The target is a GNAT family acetyltransferase from the Telluria group.

Target sequence: MKYVLRTPLPHHHAELGGWISDAEQCLRWAGPALAFPFDSQMLPALLETEVCDSYALVDEDDRLAGFGQIFRREPETGHLGRIIIDPQRRKQGVGQILCKELIDAGAHRHGFRSMTLWVFTDNSAAVRLYSALGFLPEAREGMAGCQFMRLSFAVPDGAD

Starting minibinder sequence: GEMEELVKAYKEAPPELQAEIKAAKGGTPVDQVHALMQLVQKQGDKFKSIAKLLKALGNAFMGRREKSEIERLQRRVQEILDRLPLN

The two are predicted to dock like this:
């Protein structure tokens, strides 16, 4: 299956809304600033902030396989958030594909020198995925049960 | 403006949400943001400044924030909670 990363369309947001089934799942995925229940038609506005870009990983039929956001709160660091995979496509390598595409966008489209994320430590699959992609734990005071991680890029050829 | 509309939204909210907001006043920033977003997110254009504040505090977990900045955001959210008719 070939996947492409693109800007979400309304039908991608509708598919995404269907993946979220309860308030605990929503809180763990999106944080407290997106309350459950929500109207899927409002989801683009609910997810949008001035400092983030949304990305949809889609298959050859333009069906949503994964979703994520890159937040730009620091000049040289992008923060990955709201990463989620179609529940029916898990264990097929889709999470790795999504995260590699997001990392590539961070490095090449945004010019970041590093990317960061929060992951719940009881989410063993996600922790293994991020570790395999080169993210390393970094001490940071934050939400209970979460681990802050950072991926530092090799410095691009900085010769002027 | 927005605070007056928030008081109205609170009074019209289901009893379960009113109770959640009342409990959140003495709770964590996560609980406070979650409860207040339930009041405002369906009518985001009425609550632009409040929603922006709630998103800033709630998204602190998604990036770097100085402790003093987080404390300032928390104080502003607490001021909103103090102005709701929770009794």

All structures and binding changes described here come from computational prediction of each variant's interface, not from measurement.

## N59R and F61L

The N59R/F61L variant is predicted to bind about as tightly as the starting design, which remains the running best. R59 trades a backbone hydrogen bond with target R73 for a salt bridge with target E48. L61 loses the phenylalanine's backbone bond to target W118 and its contact with target M143. Gains and losses may roughly cancel.

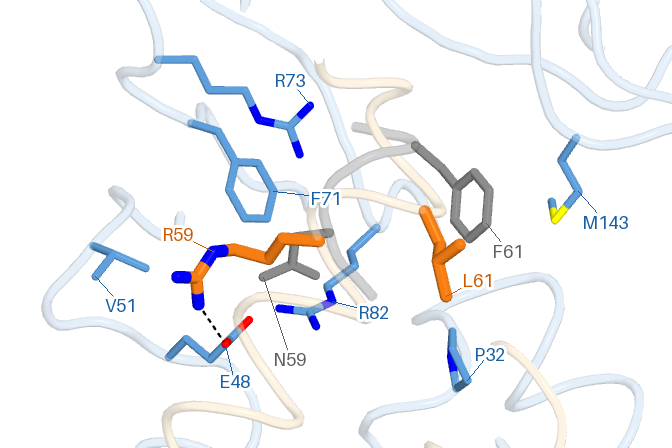
N59R and F61L near target E48, R73 and M143, with old side chains in gray, new ones in orange and target residues in blue. Throughout, dashed lines are the polar contacts of just the one model drawn; some don't hold up in repeat predictions, and the text doesn't count them.

## M37R and A60K

Calculations indicate that M37R with A60K strongly disfavors complex formation. In the running best, binder M37 rests against target A33, and binder A60 grazes target R73. The variant has no reliable pose. Positive charge may suit neither a nonpolar alanine nor a like-charged arginine, but the two effects cannot be separated.

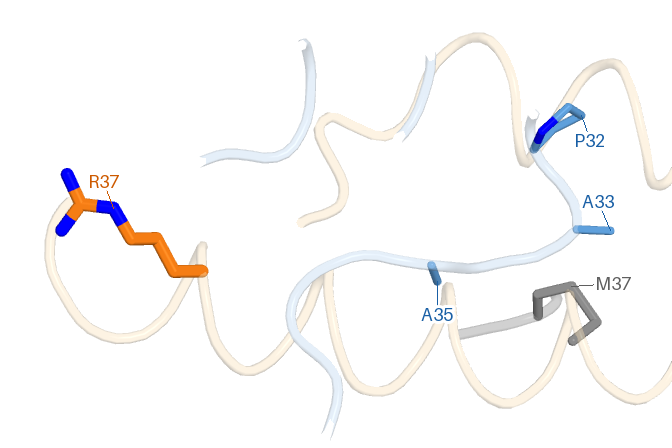
M37R, overlaid on the earlier pose, near target P32, A33 and A35.

## M62I and G63Q

With M62I and G63Q, predicted binding holds steady, and neither is retained. Binder M62 lies against target F71, G81 and R82 and makes a backbone hydrogen bond to target H79, whereas I62 touches only target G31. Q63 reaches target F71 and H79, perhaps compensating for the lost methionine contacts.

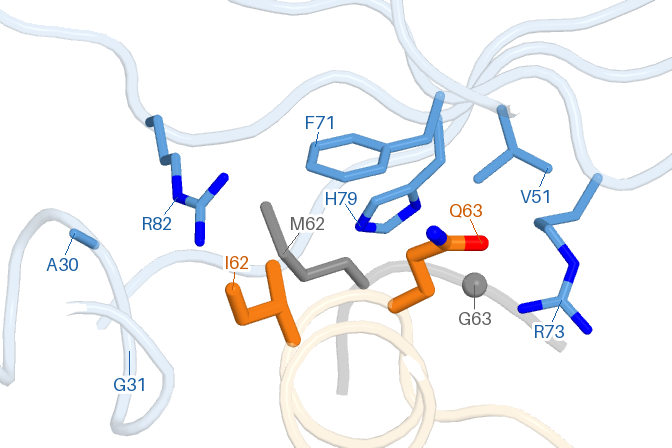
M62I and G63Q beside target G31, F71, H79 and R82.

## M62K

Carrying M62K, the binder is expected to bind far less readily, and it can no longer be placed with confidence. Lysine resembles methionine in length and flexibility, so its charge is the likely difficulty: it would be costly to bury against target F71 and near the positive target R82.

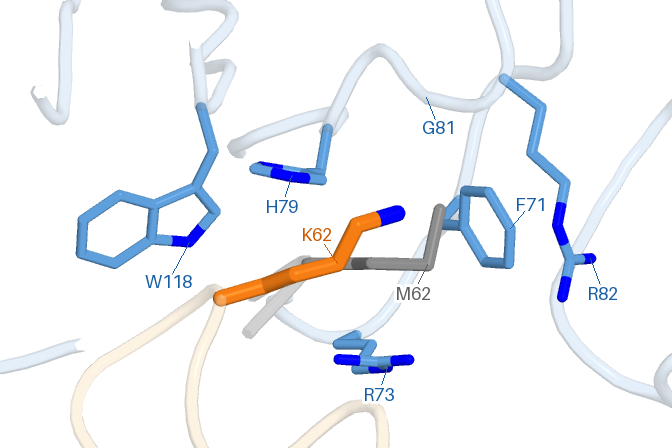
M62K, overlaid on the earlier pose, among target F71, H79, G81 and R82.

## K52L and R64K

The K52L/R64K variant is modelled to bind about as tightly as the running best, which stays unchanged. Binder K52 and R64 form salt bridges with target E50 and E74, respectively, and neither replacement keeps a stable contact. These bridges may contribute little, or their loss may be offset by relief of repulsion between binder R64 and target R140 and R150.

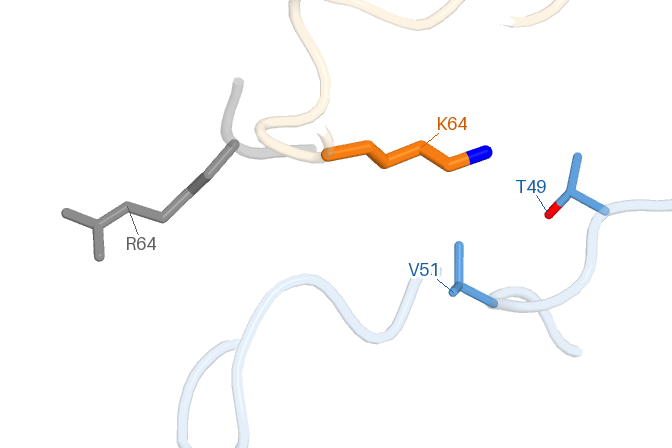
R64K near target T49 and V51, with the old binder overlaid on the new pose.

## G63I

In the calculations, G63I strongly favors complex formation, and this variant becomes the running best. The glycine, at the end of binder helix 4, only brushes target R73, H79, W118 and R140. Isoleucine reaches target V51. The gain plausibly comes from burying a nonpolar side chain where there was none.

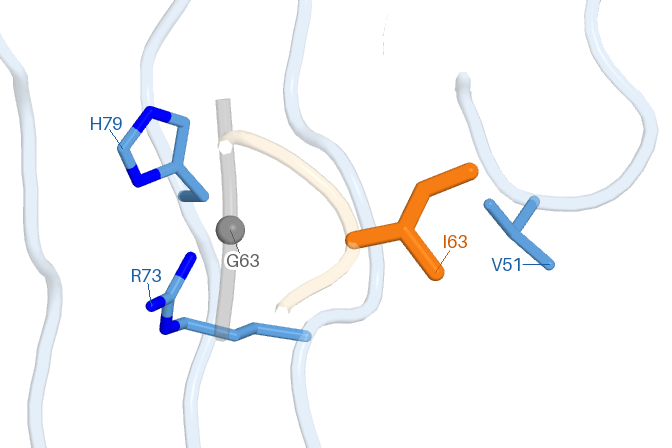
G63I with target V51, R73 and H79.

## Q41F

With Q41F, predicted binding deteriorates sharply against the new running best. Q41, in binder helix 3, touches target A35 and L46 and hydrogen-bonds to the A35 backbone. A phenylalanine side chain is bulkier and cannot make that bond, which may explain why the variant has no dependable pose.

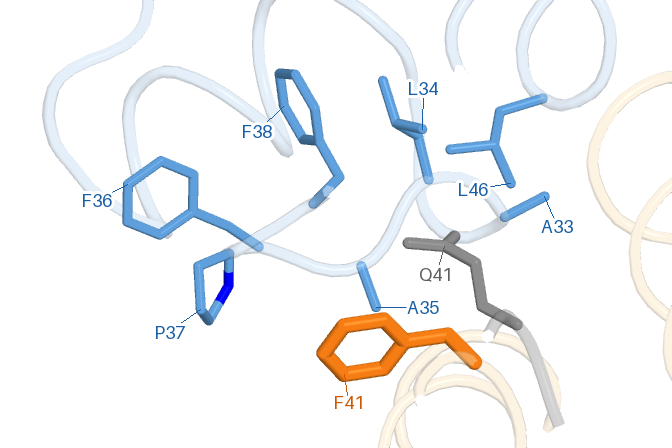
Q41F near target A35, F38 and L46.

## N59R

With N59R added to the G63I design, the binder is expected to bind far less readily. Here N59 hydrogen-bonds to target R82, and an arginine might be repelled instead, although the variant's pose is uncertain. Because N59R is tolerated alongside F61L in the starting design, its effect seems to depend on the surrounding residues.

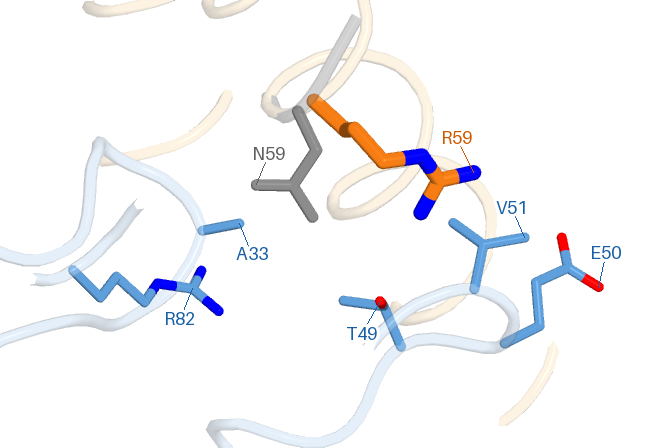
N59R, overlaid on the earlier pose, near target E50, V51 and R82.

## V30F and F61I

The V30F/F61I variant is predicted to bind more tightly than the running best and replaces it. F30 keeps valine's contact with target P32 and extends to target L27, a nonpolar patch suited to an aromatic ring. I61 loses the phenylalanine's contacts with target R73, W118, G142 and M143, while binder I63 shifts from target V51 to F71. Neither mutation can be credited alone.

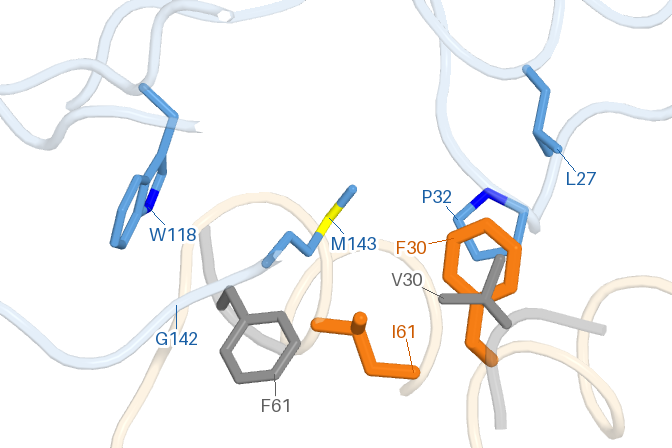
V30F and F61I with target L27, P32, W118 and M143.

## R64G

Calculations indicate that R64G favors complex formation, and it joins the running best. Glycine gives up the arginine's contacts with target W118 and G142, but keeps a backbone hydrogen bond to target R73 and adds one to target R140. Binder M62 gains backbone bonds to target H79 and W118, and binder I61 now meets target M143. Removing a long, charged side chain may let this segment settle closer.

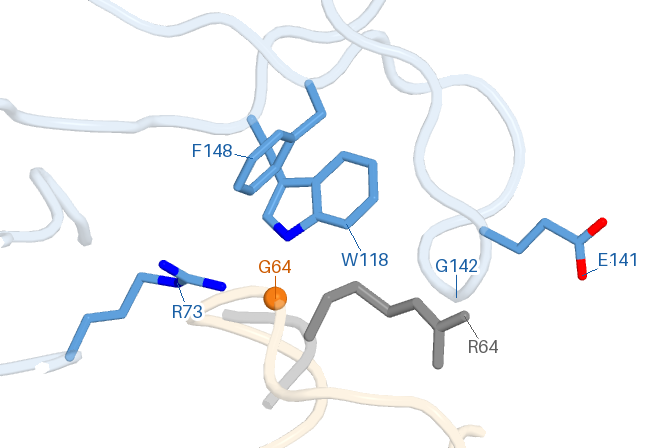
R64G beside target R73, W118 and G142.

## R65K and E66I

With R65K and E66I, modelled binding holds steady, and the pair is not carried forward. K65 preserves the arginine's hydrogen bond to the backbone of target R73. Binder E66 only skims target R140, and I66 makes no lasting contact, so little changes at the interface.

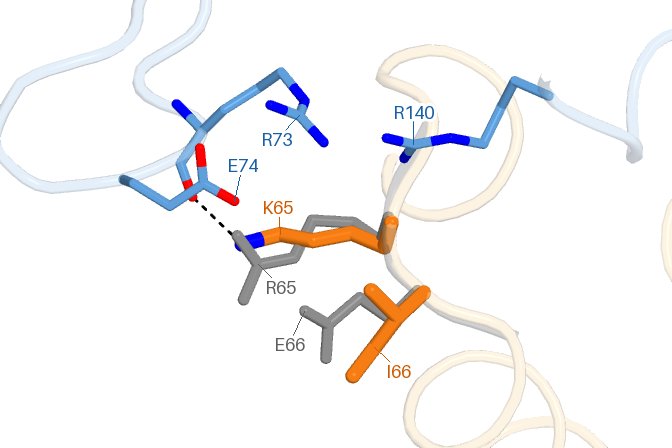
R65K and E66I near target R73, E74 and R140.

## V33I and I61L

Bearing V33I and I61L, the binder is predicted to bind less readily. I33 touches target P32 and A33 just as valine does. L61 keeps the backbone bond to target W118 but loses contact with target M143. That loss may matter, though extra bulk at binder position 33 could also contribute.

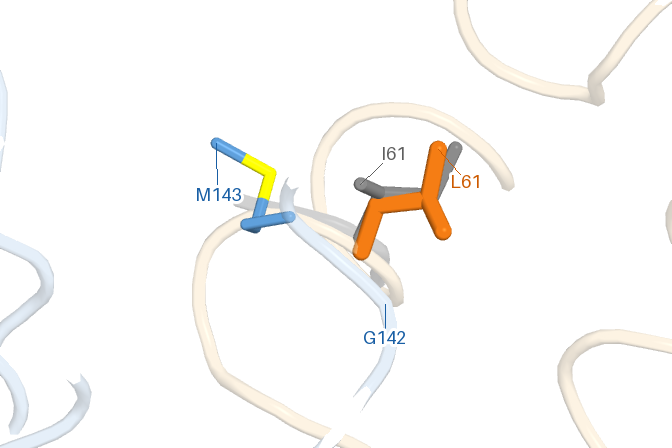
I61L beside target G142 and M143.

## I61W

The I61W variant is computed to bind less tightly than the running best. Tryptophan loses the isoleucine's interactions with target W118 and M143 and merely grazes target G142. Neighbouring binder M62 also loses its bond to target H79 and its contact with target R82, suggesting that the large ring unsettles this end of the helix.

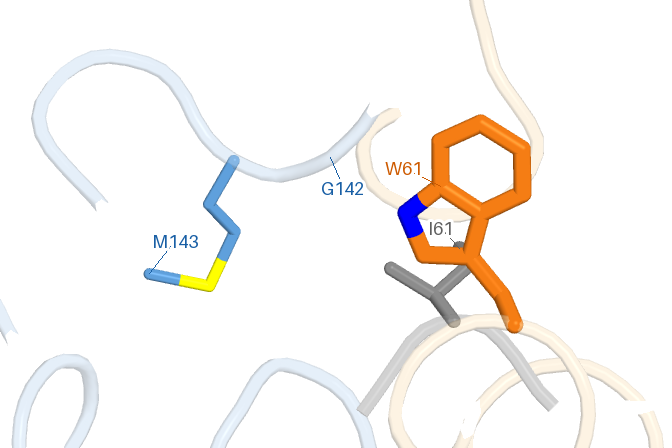
I61W beside target G142 and M143.

## H34I and I63V

According to the calculations, H34I with I63V disfavors complex formation. Binder I34 still meets target L27 and P32. Binder V63 retains contact with target F71, R73 and H79, even adding a backbone bond to H79. The contacts do not explain the decline.

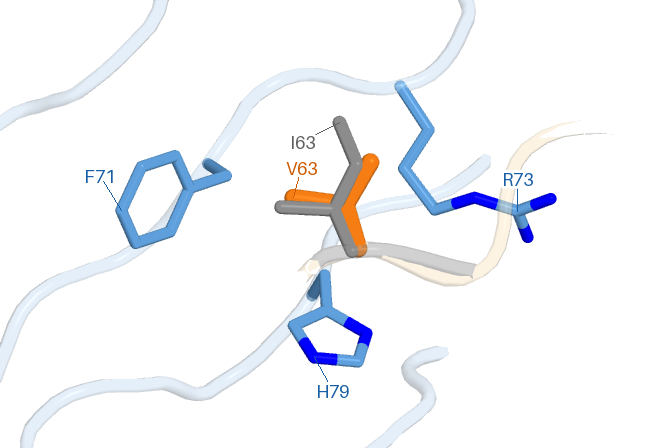
I63V among target F71, R73 and H79.

## N59I

With N59I, predicted binding stays about level, and the running best is unchanged. Binder N59 by now makes only glancing contact with target F71 and R82, whereas isoleucine sits against target T49 and F71. This added packing brings no evident benefit.

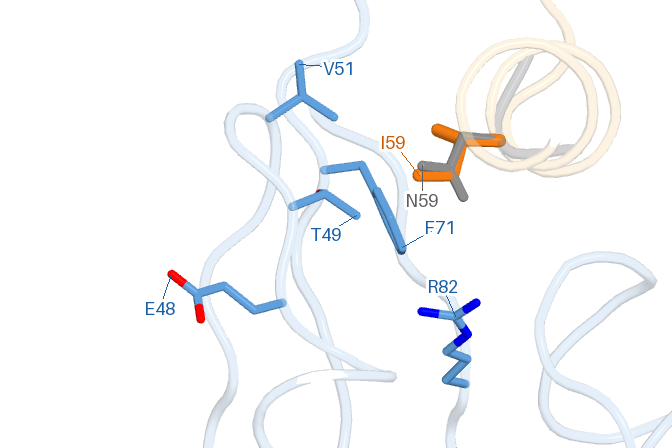
N59I near target T49, F71 and R82.

## H34Y and I63E

Carrying H34Y and I63E, the binder is expected to bind far less readily. Y34 keeps the histidine's contacts with target L27 and P32. E63 stays among target F71, R73 and H79 and forms a salt bridge with R73, but binder M62 loses contact with target F71 and R82. The bridge may not repay the cost of stripping water from a carboxylate, although the tyrosine could share responsibility.

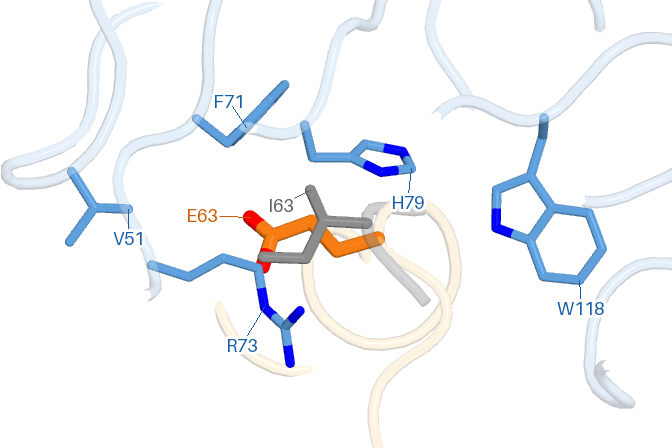
I63E among target F71, R73, H79 and W118.

## The resulting design

The best design overall carries V30F, F61I, G63I and R64G. Its interface is modelled with confidence, and it is predicted to bind far better than the starting design.

Final sequence: GEMEELVKAYKEAPPELQAEIKAAKGGTPFDQVHALMQLVQKQGDKFKSIAKLLKALGNAIMIGREKSEIERLQRRVQEILDRLPLN

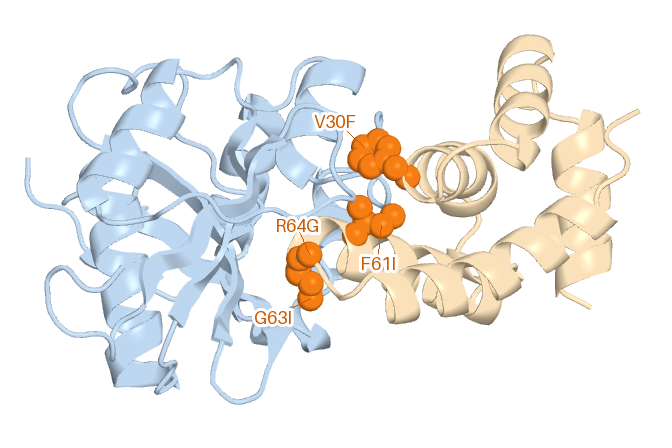
The whole final complex, with the target in pale blue, the binder in pale orange and side chains that differ from the start as orange spheres.

The predictions favor a binder that engages two patches. In the first, binder helix 3 covers target L27, P32 and A33 with F30, V33, H34 and M37, a largely nonpolar face, while binder Q41 offers a polar amide to the backbone of target A35. Phenylalanine at binder position 41 is best avoided, and arginine at 37 and replacements at 33 and 34 are suspect, though each appears only in a pair.

In the second patch, binder residues 61 to 65 combine nonpolar packing with backbone hydrogen bonds to target R73, H79, W118 and R140. Here the predictions favor isoleucine at 61 against target M143, methionine at 62 and isoleucine at 63 around target F71, and glycine at 64, with either arginine or lysine at 65. They disfavor tryptophan at 61, lysine at 62, probably glutamate at 63 and, in the G63I design, arginine at nearby 59. Overall, the modelled interface rewards well-fitted nonpolar side chains and backbone hydrogen bonds more than salt bridges.